Scientist: This site on a bacterial protein-tyrosine-phosphatase mixes oily side chains with polar and acidic ones, mostly on helices. How does a nanobody cover the greasy parts without leaving polar groups stranded away from water?

The target sequence is: MIKVLFICHGNICRSTMAEYVMKHLVKQSGIESDFFIDSAGTSNEEHGNPVHRGTQKKLRKEGIPCGNHRARKMCREEYAAFDYIICMERYNIQNIMRIIGNDPEHKVQRLLDYTNRPRDIADPWYTGNFDETFDDVMEGCQAFLSYLMEHLQ

The starting nanobody, numbered sequentially along its chain, is: QVQLVESGGGLVQAGGSLRLSCAASGRLILIKTVGWFRQAPGKEREIVGAINWIDNTTYYADSVRGRVTISRDYAQNTVYLQMNSLKPEDTAVYYCAAGRKDLKVMRSNIDAVQYWGQGTQVTVSS

The predicted pose of the binder on its target:
Amino acid sequence: MIKVLFICHGNICRSTMAEYVMKHLVKQSGIESDFFIDSAGTSNEEHGNPVHRGTQKKLRKEGIPCGNHRARKMCREEYAAFDYIICMERYNIQNIMRIIGNDPEHKVQRLLDYTNRPRDIADPWYTGNFDETFDDVMEGCQAFLSYLMEHLQ
Amino acid sequence: QVQLVESGGGLVQAGGSLRLSCAASGRLILIKTVGWFRQAPGKEREIVGAINWIDNTTYYADSVRGRVTISRDYAQNTVYLQMNSLKPEDTAVYYCAAGRKDLKVMRSNIDAVQYWGQGTQVTVSS
Repeated sequence: MIKVLFICHGNICRSTMAEYVMKHLVKQSGIESDFFIDSAGTSNEEHGNPVHRGTQKKLRKEGIPCGNHRARKMCREEYAAFDYIICMERYNIQNIMRIIGNDPEHKVQRLLDYTNRPRDIADPWYTGNFDETFDDVMEGCQAFLSYLMEHLQ
Repeated sequence: QVQLVESGGGLVQAGGSLRLSCAASGRLILIKTVGWFRQAPGKEREIVGAINWIDNTTYYADSVRGRVTISRDYAQNTVYLQMNSLKPEDTAVYYCAAGRKDLKVMRSNIDAVQYWGQGTQVTVSS
């Protein structure tokens, strides 16, 4: 069982998009049962709120099921519970370090660090561009899944 | 750990069409590329085409380009090879193949294949 936690600031846009994109990819690959996939935020600003309407609309347009995730802040104890803690941007990493203190097992990375062009994923809450964010999230999730499958032995 | 079962082979007239199926089962997390190879009598086994299991990018050998299409049924973990405008030269045993290496490696190196089906005969009459 590979346990993955996607992280952004509010846990309503980017990290939830990544959660459902990744769930879709592993389902289509016939390996859904090998994964536990969840998302959380670095803040409580959106606590209890559903996936952002823009994210829901984009996922629906792409034919990707969106579940009933509710926003929450990651807690320190979750470091041990997950194998990978995948952030959308460098600022998310900085804030996660304040929550967990240290990353001795090297679990924390940006999603697009798994691609051949490492970079931040823009927050569509500010840009208004859910299409661009989706393209980045899909690119990152495909690269990340490819990495995971190659490093299973 | 991964089983591949082909079906859909048979006899077809030149210019006809045929769809081969490959059902994949077992520990599918062990495969990244699925492809089709063929072996005509007295010849070496050669790639026909392949698909990346994650992003669905495809490759087709030059000898079949424009005449074949690979597609999937996600619910059944099945890969199809649709072959059109068949020629007598397409007569061969067709094998489903899978491996953990990327598509680019499998298309250039048959030794990257880790799992083979048992093959299905395709015969194209003139």

Colleague: Every structure and change in binding here is computed, not measured. At the start, the binder's I29 in CDR1 rests against target I31, D34, F35 and L152, and its I54 in CDR2 against Q142, L145, S146 and M149. Binder K32, W53, R72 and Y74 make further contacts. Each round compares one swap with the reference, the best design so far.

Scientist: Does L28→Q, in CDR1, weaken or strengthen binding?

Colleague: It greatly weakens predicted binding. The leucine only grazes target S29, G30, I31 and M149, yet with glutamine the binder has no reliable placement. A polar amide may be a poor neighbor for the oily I31 and M149.

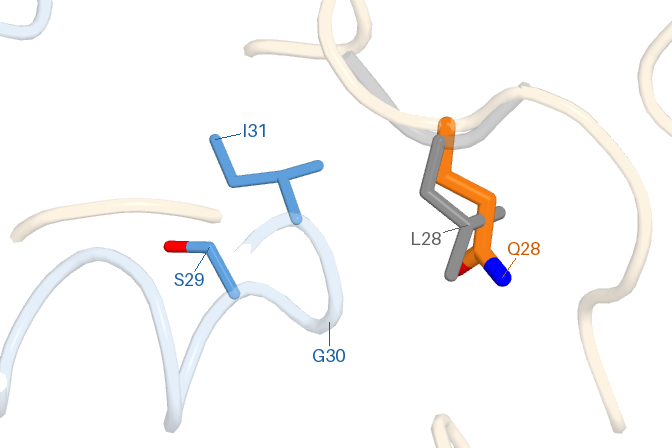
L28→Q overlaid on the earlier pose near target S29, G30 and I31, with the old side chain gray, the new one orange and target residues blue. The close-ups each come from a single predicted structure, whose polar contacts are dashed; some don't hold up in repeat predictions, and the text doesn't count them.

Scientist: Is D55→S, in CDR2, bad news for binding?

Colleague: Yes, very bad news in the prediction. The aspartate just brushes target Q142, and the serine variant has no dependable pose. So faint a contact doesn't explain the loss, though the aspartate might help shape its loop.

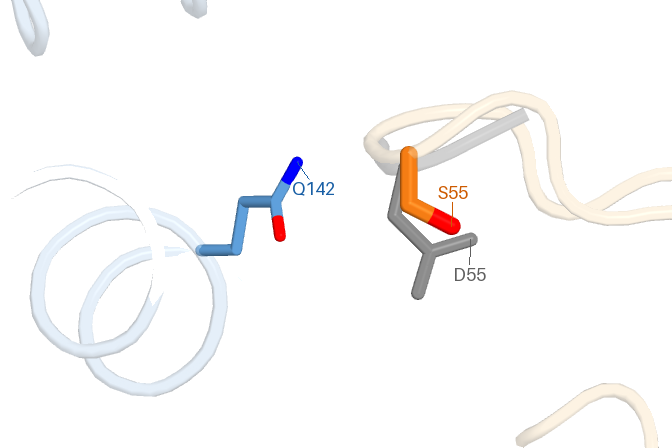
D55→S beside target Q142.

Scientist: What happens to affinity with I54→W, in the same loop?

Colleague: Predicted affinity falls sharply. Isoleucine nestles against target Q142, L145, S146 and M149, whereas tryptophan leaves the pose uncertain. Its broad, rigid ring probably cannot fit the same stretch of helix.

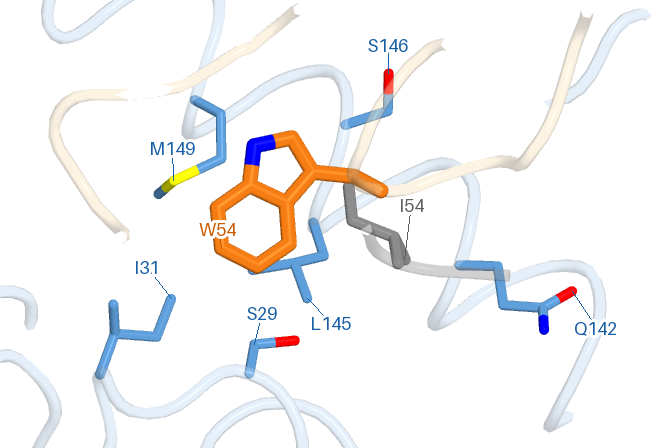
I54→W with target Q142, L145, S146 and M149.

Scientist: Is the I54→L variant a stronger binder?

Colleague: No, it is predicted to be far weaker, again without a trustworthy pose. Leucine matches isoleucine in size and oiliness but branches one carbon farther from the backbone. That suggests the surface around target L145 and M149 selects for shape as well as greasiness.

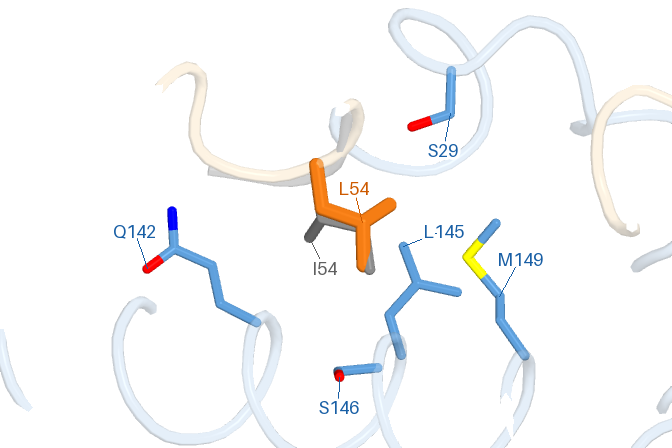
I54→L with target Q142, L145, S146 and M149.

Scientist: Does R100→H, in CDR3, improve binding?

Colleague: No, modelled binding is much worse. Arginine has only a glancing contact with Q153, the last residue of the target chain, and the histidine variant cannot be placed with confidence. Histidine is shorter and mostly uncharged, so reach or charge may matter, but the contact alone says little.

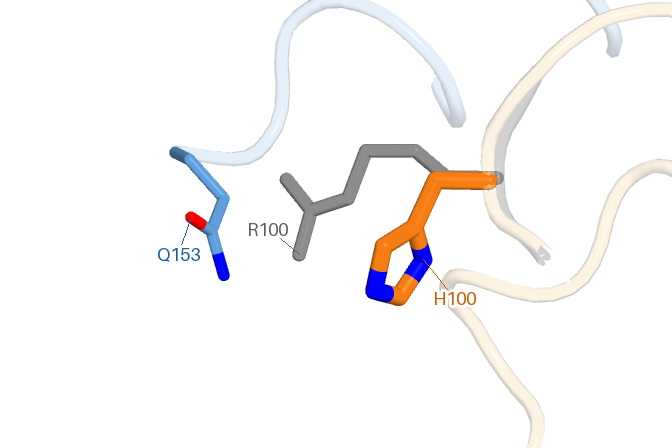
R100→H overlaid on the earlier pose near target Q153.

Scientist: Does I29→G, in CDR1, strengthen binding or weaken it?

Colleague: It is predicted to weaken it greatly. The isoleucine covers target I31, D34, F35 and L152, a mostly hydrophobic cluster, and with glycine no convincing pose emerges. Removing the side chain presumably uncovers that cluster and may also loosen the loop.

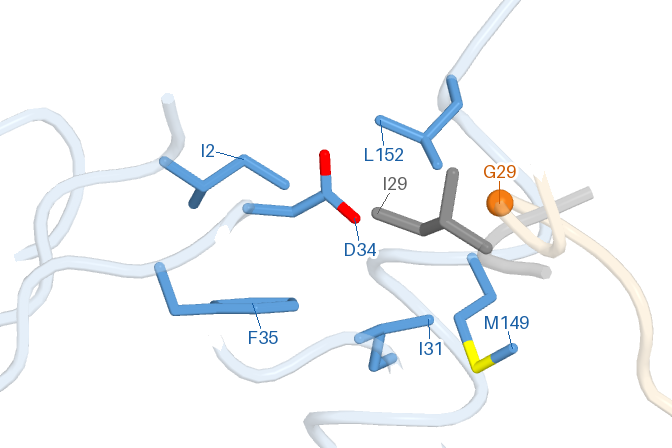
I29→G overlaid on the earlier pose near target I31, D34, F35 and L152.

Scientist: Is L30→M, next door, bad news?

Colleague: Yes, computed binding is far poorer. This leucine has no consistent contact with the target, yet methionine leaves the binder's position in doubt. The contacts don't account for it; perhaps leucine supports the conformation of CDR1.

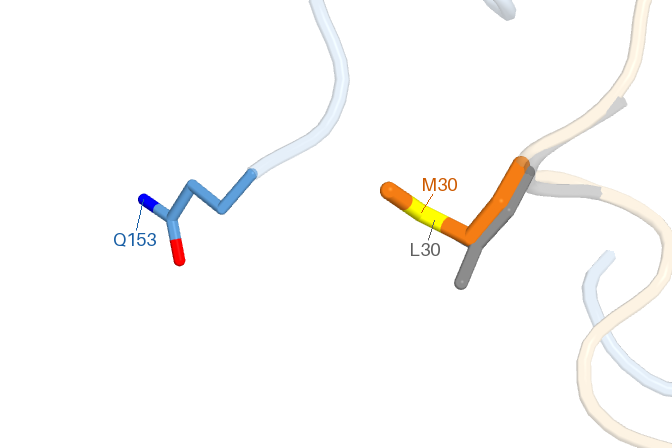
L30→M near target Q153.

Scientist: How does affinity respond to R100→Y, in CDR3?

Colleague: It drops steeply in the prediction. The arginine's light touch on target Q153 gives way to an unresolved pose. Both histidine and tyrosine replace a long, flexible cation with a ring, so the position may need arginine's charge or flexibility.

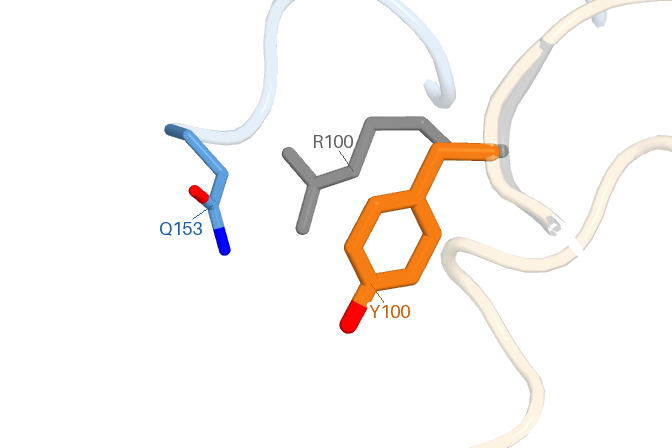
R100→Y overlaid on the earlier pose near target Q153.

Scientist: Does K32→L, in CDR1, make a stronger binder?

Colleague: Yes, far stronger as modelled, and it becomes the reference. Lysine forms a hydrogen bond to target S146 and a salt bridge with E150; leucine instead packs against S146 and M149. Elsewhere, binder I54 loses contact with S146, and framework R72 loses its hydrogen bond to the backbone of target Q28.

Scientist: How can giving up polar bonds help?

Colleague: Charged groups pay to shed their water, so a surface salt bridge often yields little net benefit. Covering the methionine with a nonpolar side chain plausibly yields more.

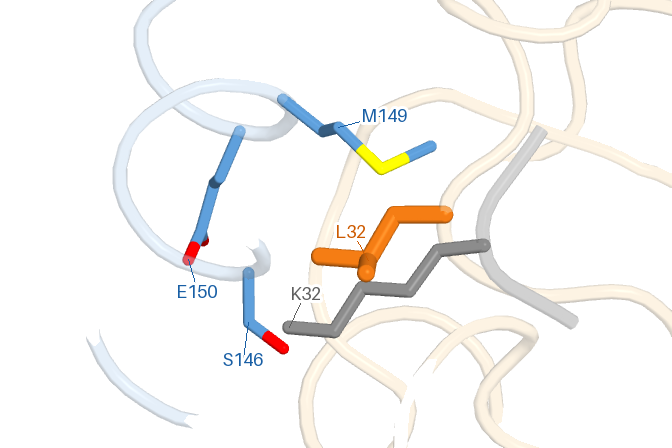
K32→L with target S146, M149 and E150.

Scientist: With L32 carried forward, does L30→N, in CDR1, improve binding?

Colleague: No, it makes predicted binding worse. In this reference, L30 skims target L152. Asparagine keeps no regular contact, and binder L32 also loses its packing on target M149. Together with the methionine result, that hints that leucine here helps position its neighbors.

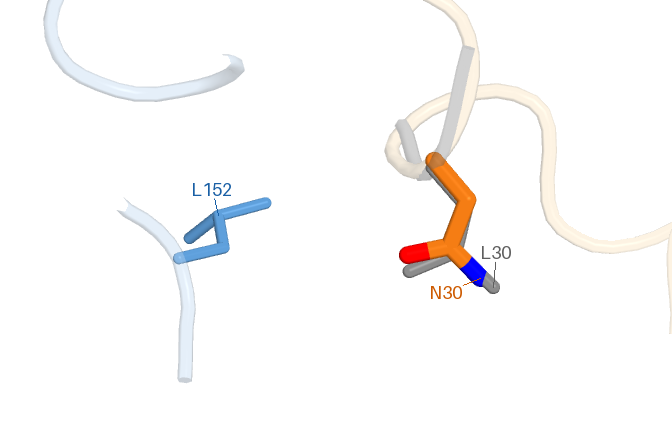
L30→N beside target L152.

Scientist: Does I54→S, in CDR2, weaken or strengthen binding?

Colleague: It weakens computed binding severely. Isoleucine now lies against target Q142, L145 and M149, while the small, polar serine gives no credible pose. A larger residue, an isomer and a smaller residue all lose, which points to a close fit for isoleucine.

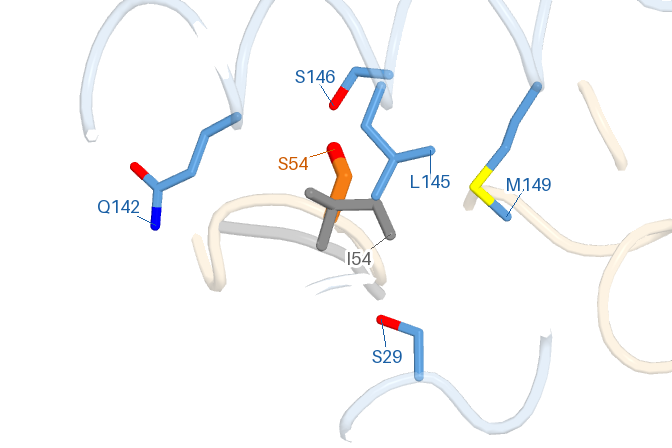
I54→S overlaid on the earlier pose near target Q142, L145 and M149.

Scientist: Is W53→R, also in CDR2, bad news?

Colleague: No, it's good news for predicted binding, and this variant is the new reference. Tryptophan packs against target S29 and hydrogen-bonds to its backbone. Arginine keeps a hydrogen bond to that backbone without the packing. A flexible donor that is comfortable in water may suit this polar helix end better than a large ring, though the contacts don't establish why.

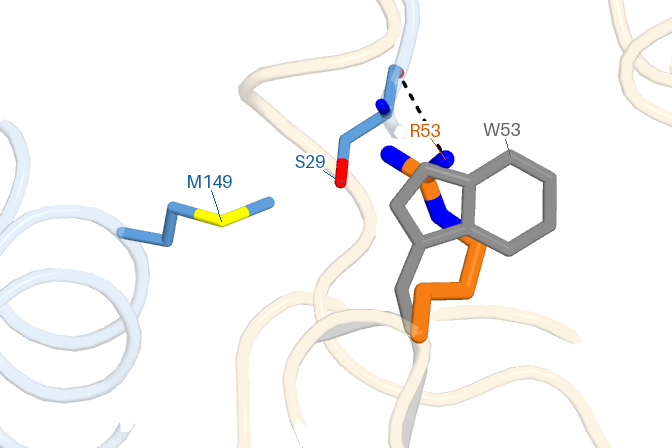
W53→R with target S29 and M149.

Scientist: With L32 and R53 in place, what happens to affinity with K101→R, in CDR3?

Colleague: Predicted affinity holds about steady, so the reference keeps lysine. Lysine hardly meets target E150, whereas arginine forms a salt bridge with it. However, the binder's D102 also comes close to E150, and repulsion between those acids may cancel the gain.

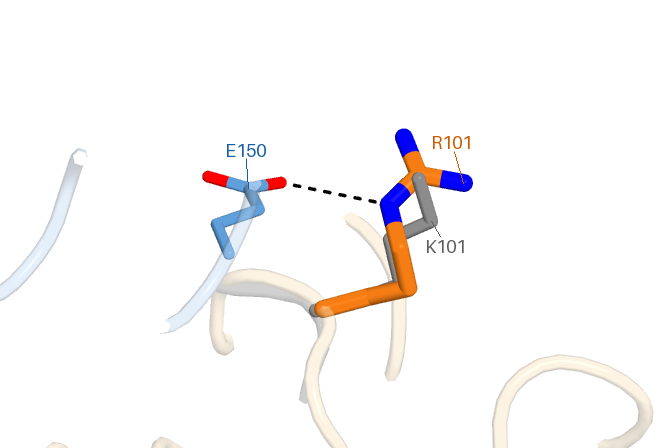
K101→R beside target E150.

Scientist: Is the L28→I variant, in CDR1, a stronger binder?

Colleague: No, it is expected to be weaker. Leucine lightly touches target S29, G30, I31 and M149, while isoleucine packs on I31 alone. One firmer contact may not replace a broad, light fit, or branching near the backbone may strain the loop.

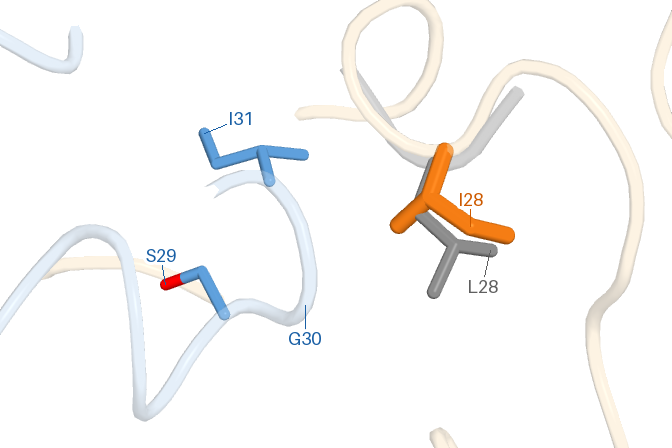
L28→I with target S29, G30 and I31.

Scientist: Does L28→N improve binding?

Colleague: No, it makes predicted binding far worse. In place of leucine's light contacts around target I31, there is no pose to rely on. Both amides cost much more than isoleucine does, although glutamine is compared with an earlier reference. The position seems to want a nonpolar side chain, preferably shaped like leucine.

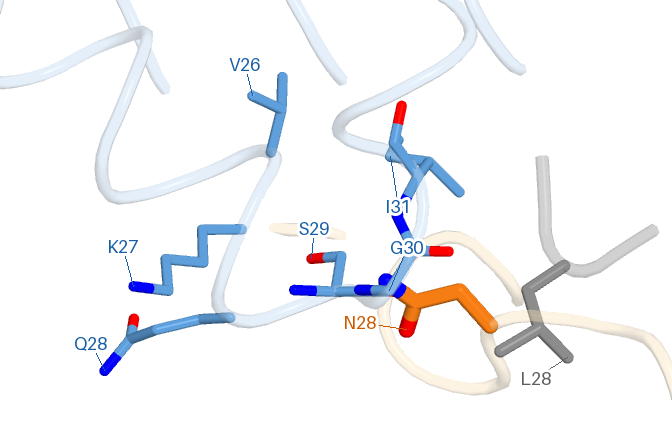
L28→N overlaid on the earlier pose near target S29, G30 and I31.

Scientist: Does D102→P, in CDR3, weaken or strengthen binding?

Colleague: Neither; predicted binding is about level, and the swap is not kept. Aspartate only just reaches target E150, while proline packs against it. Removing an acid beside another acid sounds useful, but the original contact may be too slight to matter, or proline's stiffness may offset the benefit.

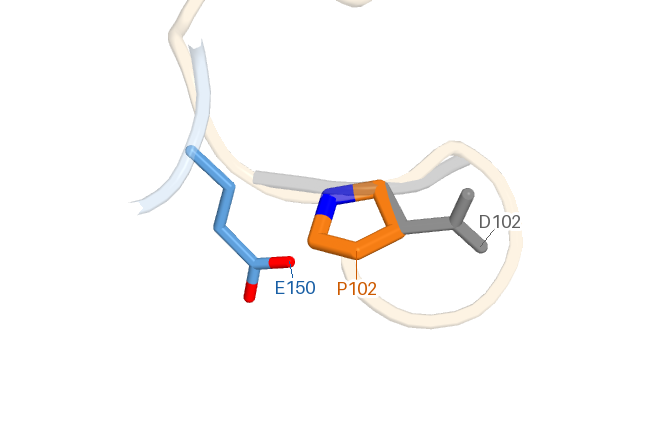
D102→P beside target E150.

Scientist: Which design is best overall?

Colleague: The one carrying K32→L and W53→R. It has a confidently modelled interface and is predicted to bind far better than the start.

Its sequence is: QVQLVESGGGLVQAGGSLRLSCAASGRLILILTVGWFRQAPGKEREIVGAINRIDNTTYYADSVRGRVTISRDYAQNTVYLQMNSLKPEDTAVYYCAAGRKDLKVMRSNIDAVQYWGQGTQVTVSS

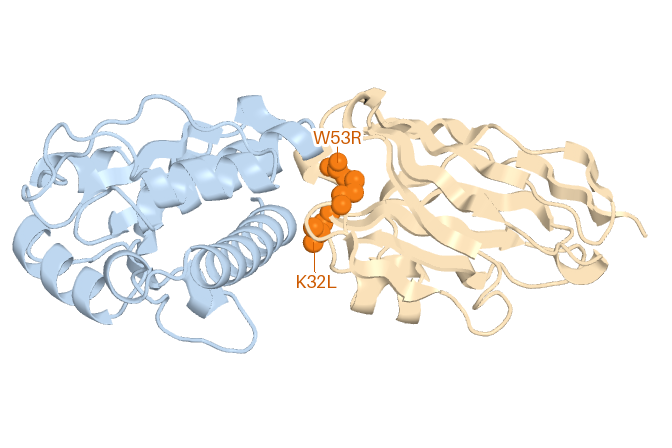
The whole final complex, with the target pale blue, the binder pale orange and the side chains changed by K32→L and W53→R as orange spheres.

Scientist: So what does this target want from a binder?

Colleague: The predictions favor a closely fitted nonpolar center. Binder I29 covers target I31, D34, F35 and L152, L32 lies on S146 and M149, and I54 fits against Q142, L145 and M149. Leucines at binder positions 28 and 30 are worth keeping despite their sparse contacts.

Around that center, they favor polar groups that can reach the target's backbone: in the final model, binder R53 hydrogen-bonds to that of S29, and R100 to that of L152. Binder D55 packs against target Q142, and framework Y74, which is never varied, against Q28.

They argue against amides at binder positions 28 and 30, glycine at 29, rings at 100, serine at 55, and even conservative swaps at 28, 30 and 54. Pursuing target E150 brings no predicted gain, while covering the nearby M149 with leucine accompanies the largest one.